Mutating a nanobody against an ANR family transcriptional regulator

The target was an ANR family transcriptional regulator: MNSTTPRTQRRRQPPLEVNQSLIEKLNGFVESARKGEQDADYEYAIRMWRFAIQIVEQLSHREAEKRVPYYLNRIDFCEKMVKRGKRS

The starting nanobody, numbered sequentially along its chain, was: EVQLVESGGGLVQPGRSLTLSCAASGFTSYARTMGWYRQAPGKQRELVAAILGSRTDYIDSVRGRFTISRDNAKNSIYLQMNSLRPEDTALYYCARLRLLYDGSYEALYWGQGTQVTVSS

The predicted pose of the binder on its target:
């Protein structure tokens, strides 16, 4: 069903090492999301923010509490932009 | 360890309301994707509503009638079900979800369910 062809998956690391690797991935998705917003590619930005949330689901609750509200705020903003202008 | 315990189901007449509750233990539900599924007899389990932070989503058949909410102090989520119809009759499950990049949800686990029966 959700087996898009997995180009992925590299690895399943120990919890601590996984957290640090996940934070590096998270930062990459956040950067991509911000770039999408700067370029007014809001549908792309939404997908990158959702990837960021997907990574955060794998982090501790403390890390998620720091990050999830901000990511949701950006998704809400981007969705409004898509509805308004589609081109903006 | 990790448990989701639903309550609040019952037998009600069409047009009435119920509030379902789900208490989570073994993890903090704040900043996690949570939701409600339902399963009517002979049908597949379907997602009804999801919540992450303040963001909520609903299937079309319940939008405007059902409201999902969260109480972080009690580590609980709720489903307020208004204007109930016979078609809402189902076993309702609280679930922990994962938001996928395409905006859909994947269920990670769920509780034992609480029965809602709407009949005249």
């Amino acid at each position: 069903m959700n087996s898009t062809t997995p180009r992925t998956q590299r690895r399943r690391q120990p919890p601590l090492e996984v957290n640090q690797s996940l934070i590096e991935k998270l930062n990459g998705f956040v950067e991509s999301a911000r770039k999408g917003e700067q370029d007014a590619d809001y549908e792309y930005a939404i997908r990158m923010w959702r990837f960021a949330i997907q990574i955060v689901e794998q982090l501790s609750h403390r890390e998620a509490e720091k990050r999830v509200p901000y990511y949701l705020n950006r998704i809400d903003f981007c969705e409004k932009m898509v509805k308004r202008g589609k081109r903006s | 360890e990790v448990q989701l315990v639903e309550s609040g189901g019952g037998l009600v007449q069409p047009g009435r309301s119920l509030t379902l509750s789900c208490a989570a233990s073994g993890f903090t539900s704040y900043a996690r994707t949570m939701g409600w599924y339902r399963q009517a007899p002979g049908k597949q389990r379907e997602l009804v509503a999801a919540i992450l932070g303040s963001r909520t989503d609903y299937i079309d058949s319940v939008r405007g009638r059902f409201t999902i909410s969260r109480d972080n102090a009690k580590n609980s989520i709720y489903l307020q079900m208004n204007s109930l119809r016979p078609e809402d009759t189902a076993l309702y499950y609280c679930a922990r979800l994962r938001l996928l990049y395409d905006g859909s949800y994947e269920a990670l686990y769920w509780g034992q369910g609480t029965q809602v029966t709407v009949s005249s």

All structures and binding outcomes here were computed predictions, and none was measured.

The first mutant was p.Tyr30Lys + p.Arg55Tyr. In the binder's CDR1 loop, Tyr30 had rested against target Glu65, while Arg55 in CDR2 had touched target Leu72 and formed a salt bridge with Glu79. A quick pass predicted much weaker binding, so the starting design remained the running best. The mutant could not be placed reliably on the target. Losing the salt bridge was a plausible cause, but either mutation could have been responsible.

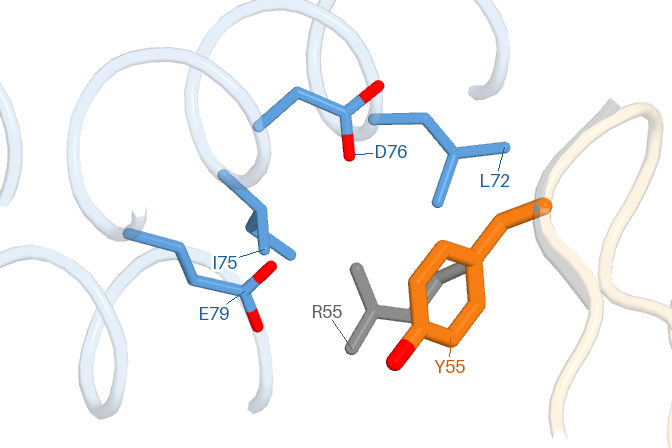
Mutation p.Arg55Tyr is overlaid on the earlier pose, with the old side chain gray, the new one orange, and target Leu72, Ile75, Asp76 and Glu79 blue. Throughout, dashed lines are the polar contacts of just the one model drawn; the text goes by what most predictions agree on, which may be fewer bonds.

Mutant p.Arg32Tyr replaced a CDR1 arginine that had hydrogen-bonded to the backbone of target Val56, Glu57 and Leu59. With it in place, the modelled binder fell far short of the running best, and no dependable binding position emerged. Arginine can donate hydrogen bonds to backbone oxygens exposed at the end of a helix, in an arrangement that tyrosine probably could not reproduce.

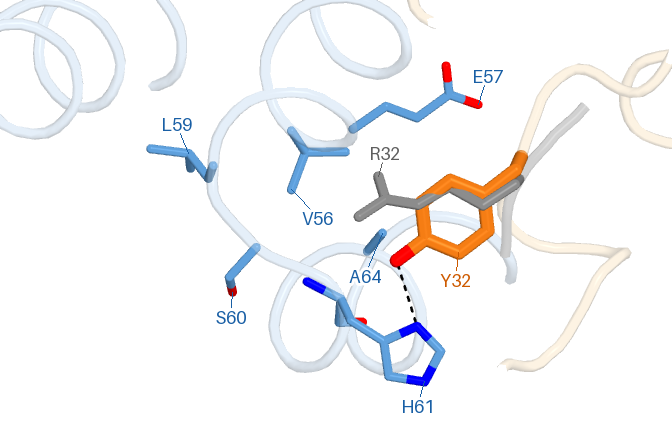
Mutation p.Arg32Tyr is shown with target Val56, Glu57, Leu59 and their neighbours.

In p.Tyr30Val + p.Tyr101Trp, both mutations replaced tyrosines. Binder Tyr30 had touched target Glu65, and Tyr101 in CDR3 had lain against target Arg47 and Phe51 while its backbone hydrogen-bonded to Arg50. Assessed against the target, the mutant showed about the same predicted affinity and was not kept. Trp101 preserved the tyrosine's contacts, whereas Val30 made no steady contact. Elsewhere, binder Arg32 gained packing against target His61, and binder Thr28, Ala31 and Leu52 lost some packing. Neither tyrosine seemed indispensable.

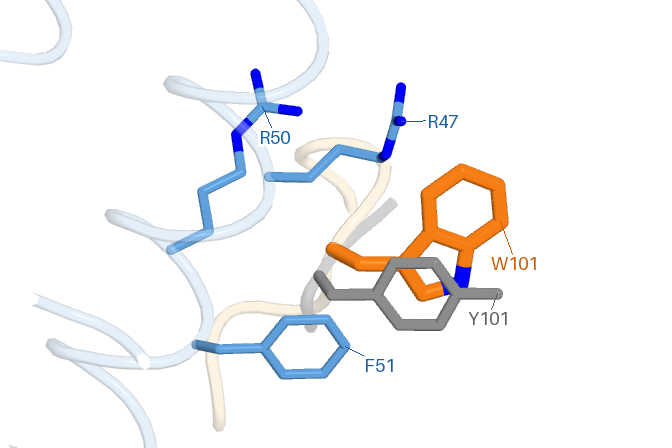
Mutation p.Tyr101Trp is shown with target Arg47, Arg50 and Phe51.

Mutant p.Leu52Arg changed a CDR2 leucine nestled among target Ile53, Val68 and Leu72. The calculation suggested that it hurt binding badly, and gave no trustworthy arrangement of the complex. Those helical residues formed a hydrophobic patch, where a long, charged side chain would probably have given up water without finding a polar partner.

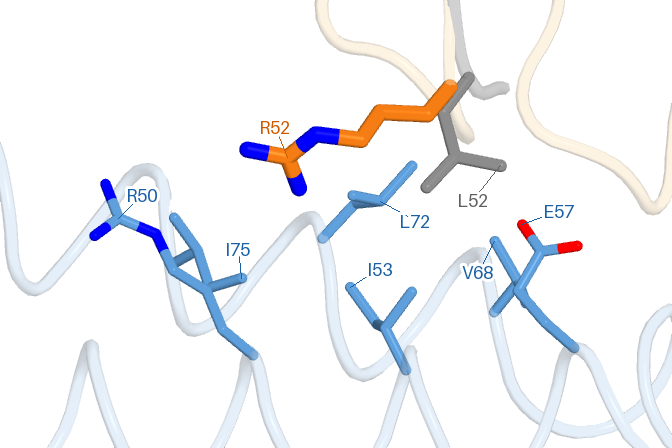
Mutation p.Leu52Arg is overlaid on the earlier pose near target Ile53, Val68 and Leu72.

Mutant p.Arg55Trp altered only the arginine that had reached target Leu72 and Glu79. With tryptophan there, the binder was predicted to underperform the running best by a wide margin, and its placement was uncertain. A large ring offered packing surface but no charge for the glutamate, which suggested that hydrophobic contact alone was not enough here.

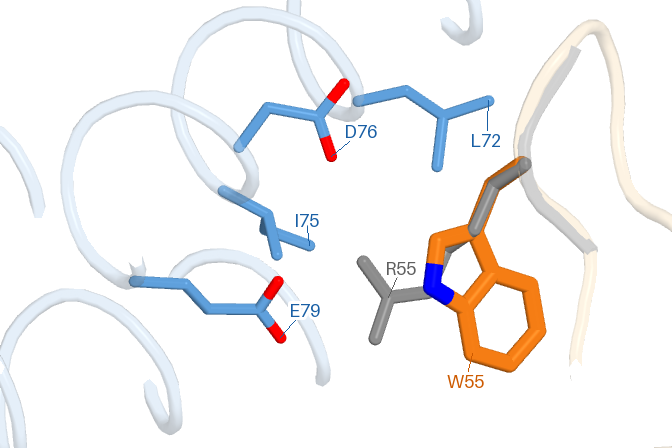
Mutation p.Arg55Trp is overlaid on the earlier pose near target Leu72, Ile75, Asp76 and Glu79.

Mutant p.Thr28Tyr + p.Arg32Asp changed CDR1, where Thr28 had touched target His61 and Arg32 had held the target backbone around Glu57. The computed result was a loss in affinity, with no reliable model of the new contacts. Aspartate could not donate the arginine's hydrogen bonds and may have been repelled by target Glu57, although the effect of Tyr28 could not be separated.

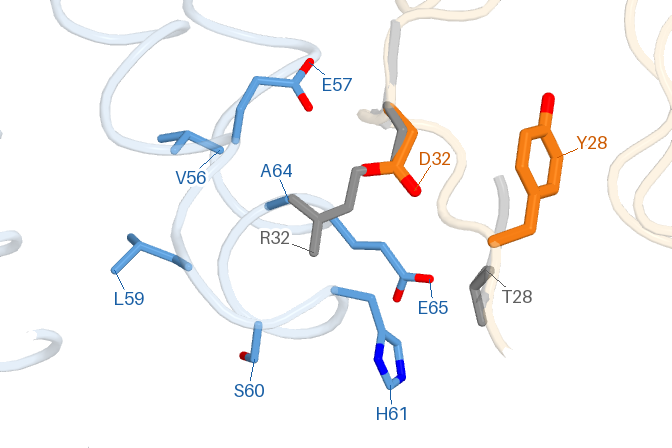
Mutations p.Thr28Tyr + p.Arg32Asp are overlaid on the earlier pose near target Val56, Glu57, Leu59 and His61.

Mutant p.Tyr101Gly + p.Glu106Ser changed CDR3. Binder Tyr101 had contacted target Arg47, Arg50 and Phe51, while Glu106 had no steady partner on the target. A quick pass predicted that the pair helped binding, and this became the running best. Gly101 kept the backbone hydrogen bond to target Arg50 without the ring's packing, and Ser106 made no lasting contact. The contacts did not explain the gain. Glycine may have let the loop relax, or removing a negative charge may have suited the site's acidic residues, but neither mutation was tested alone.

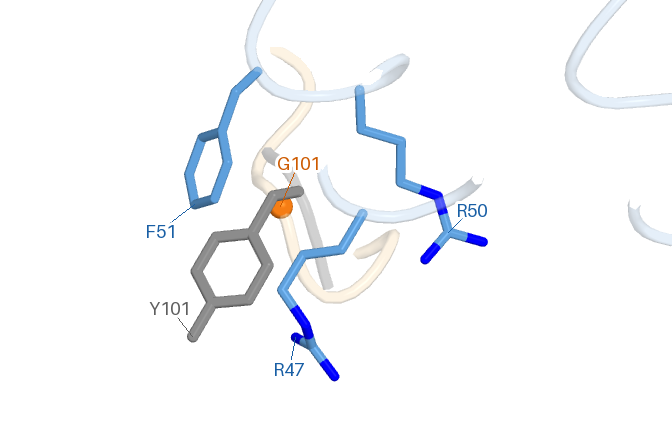
Mutation p.Tyr101Gly is shown with target Arg47, Arg50 and Phe51, with the old binder overlaid on the new pose.

On that background came p.Leu52Trp + p.Tyr109Gln. Binder Leu52 had occupied the hydrophobic patch, and Tyr109 in CDR3 had only grazed target Gln9. With both mutations in place, expected binding was far below the running best, and the model gave no convincing complex. Tryptophan may have been too bulky despite being hydrophobic, though Gln109 could also have contributed.

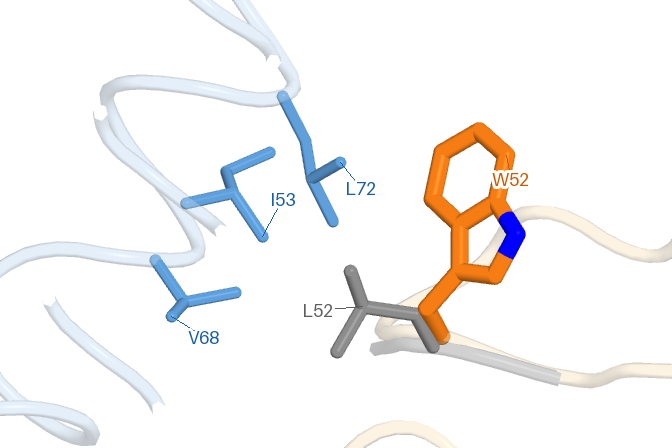
Mutation p.Leu52Trp is overlaid on the earlier pose near target Ile53, Val68 and Leu72.

Mutant p.Gly103Arg added a side chain to a CDR3 position that had just brushed target Arg50. Evaluated against the target, it showed a large loss in predicted affinity and no well-defined binding position. The new arginine may have repelled target Arg50, or the loop may have needed a backbone shape that favors glycine.

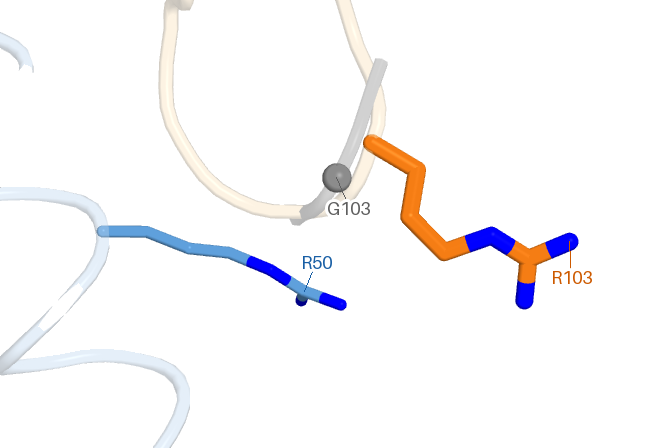
Mutation p.Gly103Arg is overlaid on the earlier pose beside target Arg50.

Mutant p.Arg32Phe + p.Arg55Thr replaced two arginines. In the running best, Arg32 bonded to the backbone of target Val56, Glu57 and Leu59, while Arg55 lay against target Leu72 and paired with Asp76 and Glu79. The prediction was that binding suffered severely, leaving the complex unresolved. Both mutations removed long, charged hydrogen-bond donors, so either could have accounted for the loss.

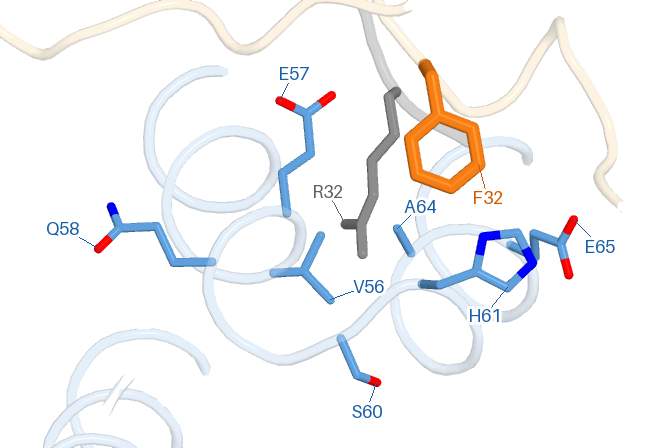
Mutation p.Arg32Phe is shown with target Val56, Glu57, Ser60, His61 and their neighbours.

Mutant p.Thr28Ile changed the CDR1 threonine that had leaned on target His61. With isoleucine in place, the binder was predicted to outbind the running best by a wide margin, and so replaced it. Ile28 itself only skimmed the histidine, but the binder shifted. Its Phe27 and Ser29 now met target His61, and Ser29 hydrogen-bonded to target Glu65, while binder Arg32 and Thr33 lost their hydrogen bonds to target Glu57. The benefit probably came from reseating the loop more than from any contact of the isoleucine.

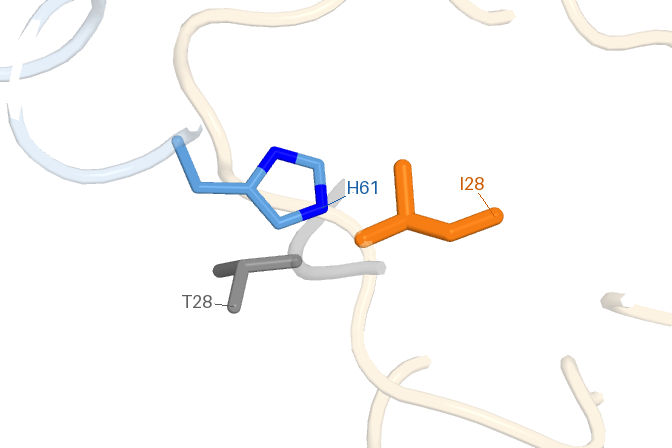
Mutation p.Thr28Ile is shown beside target His61.

Mutant p.Arg96Leu + p.Asp102Leu removed charges from CDR3. Binder Arg96 had formed a salt bridge with target Glu57, and binder Asp102 had lightly touched target Arg50. Assessed against the target, it gave a steep drop in computed affinity and could not be positioned with any certainty. Leucine presumably suited these charged surroundings poorly, but the share of each mutation was unknown.

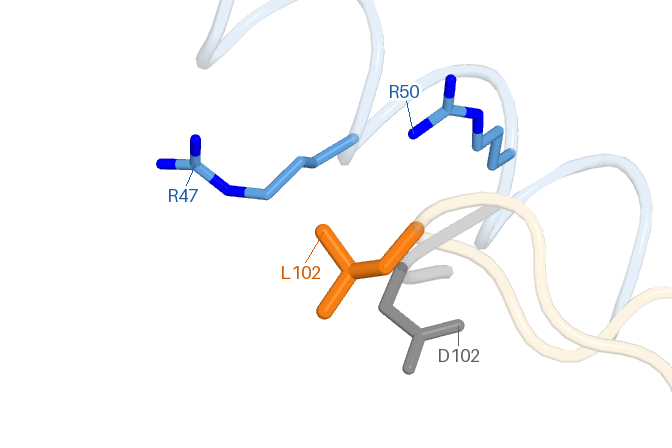
Mutation p.Asp102Leu is overlaid on the earlier pose near target Arg47 and Arg50.

Mutant p.Phe27Arg replaced a CDR1 residue that had pressed against target His61 and made a backbone hydrogen bond to it. A quick pass predicted that it hurt binding. Arg27 still touched the histidine and added a salt bridge with target Glu65, but the hydrogen bond disappeared. Other contacts rearranged, with binder Arg98 leaving target Glu57 and binder Leu99 replacing Gly101 as a hydrogen-bond partner of target Gln54. The new charge pair apparently did not repay the loss of the aromatic fit.

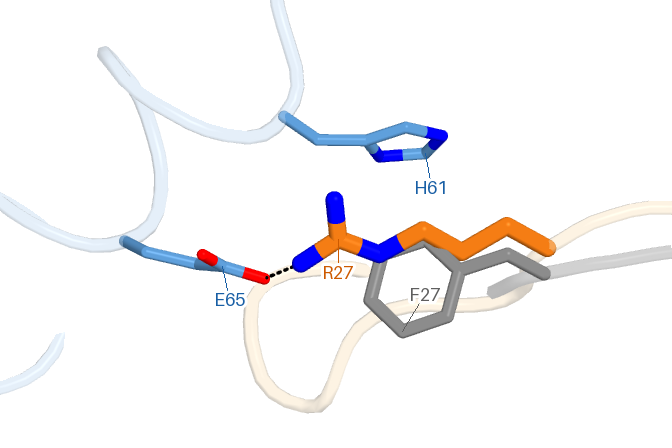
Mutation p.Phe27Arg is shown with target His61 and Glu65.

Mutant p.Thr33Ile changed a CDR1 threonine that by then only grazed target Glu57. With it in place, the modelled binder underperformed the running best. Ile33 made similarly faint contact, so the local picture did not explain the loss. The effect may have been indirect: binder Tyr30, Arg98 and Gly101 lost contacts with target Pro69, Glu57 and Gln54, respectively, although binder Leu99 reached target Arg50.

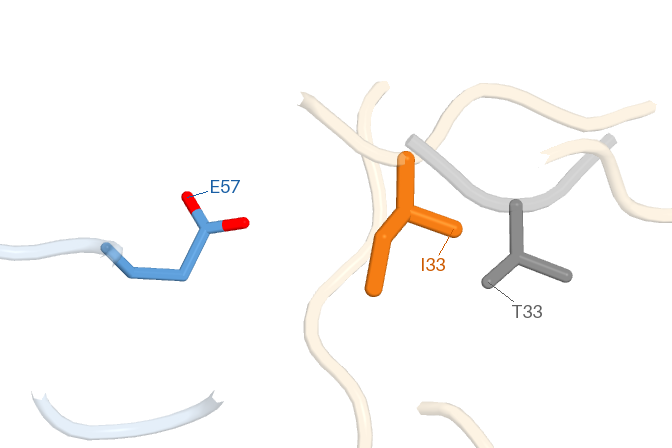
Mutation p.Thr33Ile is shown beside target Glu57.

Mutant p.Arg55Ser shortened the CDR2 side chain that had spanned target Leu72, Asp76 and Glu79. Its predicted affinity fell sharply, and no credible bound arrangement emerged. Since small serine and bulky tryptophan had each fared poorly alone, the position seemed to need arginine's combination of reach and positive charge.

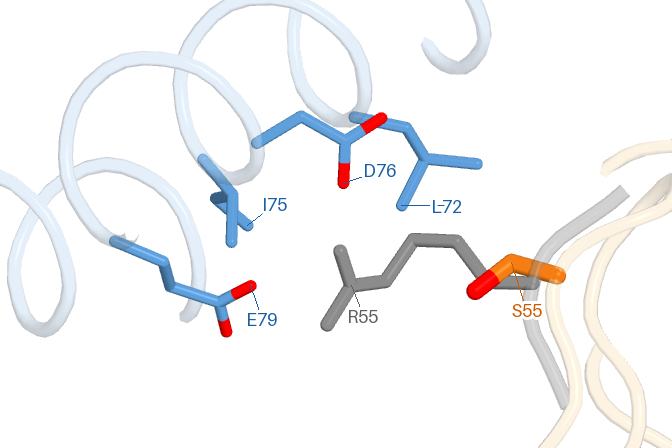
Mutation p.Arg55Ser is overlaid on the earlier pose near target Leu72, Ile75, Asp76 and Glu79.

Mutant p.Arg32Phe + p.Leu108Val changed CDR1 and CDR3. Binder Arg32 had hydrogen-bonded to target His61 and the backbone of Val56, Leu59 and Ser60, while binder Leu108 had scarcely reached target Glu57. The calculation indicated much weaker binding. Phe32 lay against target Glu57, His61 and Ala64 without hydrogen bonding, and Val108 had no steady contact. The binder shifted, parting its Leu52 from target Val68 and its Leu99 from target Ile53. Ring packing seemed a poor substitute for the arginine's bonds, though Val108 may have shared the blame.

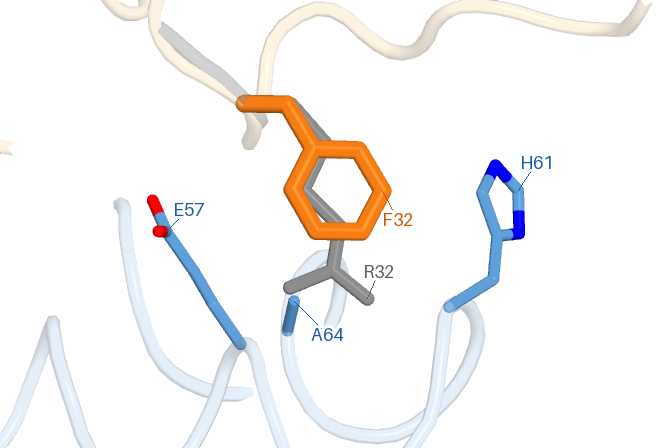
Mutation p.Arg32Phe is shown with target Glu57, His61 and Ala64, with the old binder overlaid on the new pose.

The best design overall carried p.Thr28Ile + p.Tyr101Gly + p.Glu106Ser and was predicted to bind far better than the start: EVQLVESGGGLVQPGRSLTLSCAASGFISYARTMGWYRQAPGKQRELVAAILGSRTDYIDSVRGRFTISRDNAKNSIYLQMNSLRPEDTALYYCARLRLLGDGSYSALYWGQGTQVTVSS

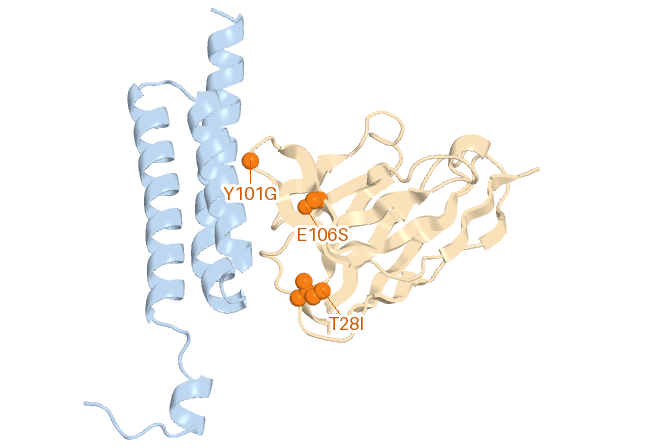
The final complex is shown with the target pale blue, the binder pale orange, and side chains that differ from the start as orange spheres.

The predictions favored a binder anchored by Arg32, donating hydrogen bonds where a target helix gave way to a loop, and Arg55, reaching across target Leu72 to the acidic Asp76 and Glu79. They also favored a medium-sized hydrophobic residue, Leu52, against target Ile53, Val68 and Leu72. Binder Arg96 supplied a salt bridge to target Glu57, although its importance was never tested alone.

Around these anchors, the models preferred Ile28 and Thr33 in a CDR1 loop that brought Phe27 and Ser29 to the target's His61 and Glu65 region. In CDR3, they preferred Gly101 and Ser106 as a pair, with Gly103 retained. The changes to avoid, on these predictions, were replacing the anchoring arginines, putting charge or probably extra bulk at binder position 52, and introducing arginine at binder position 27 or 103.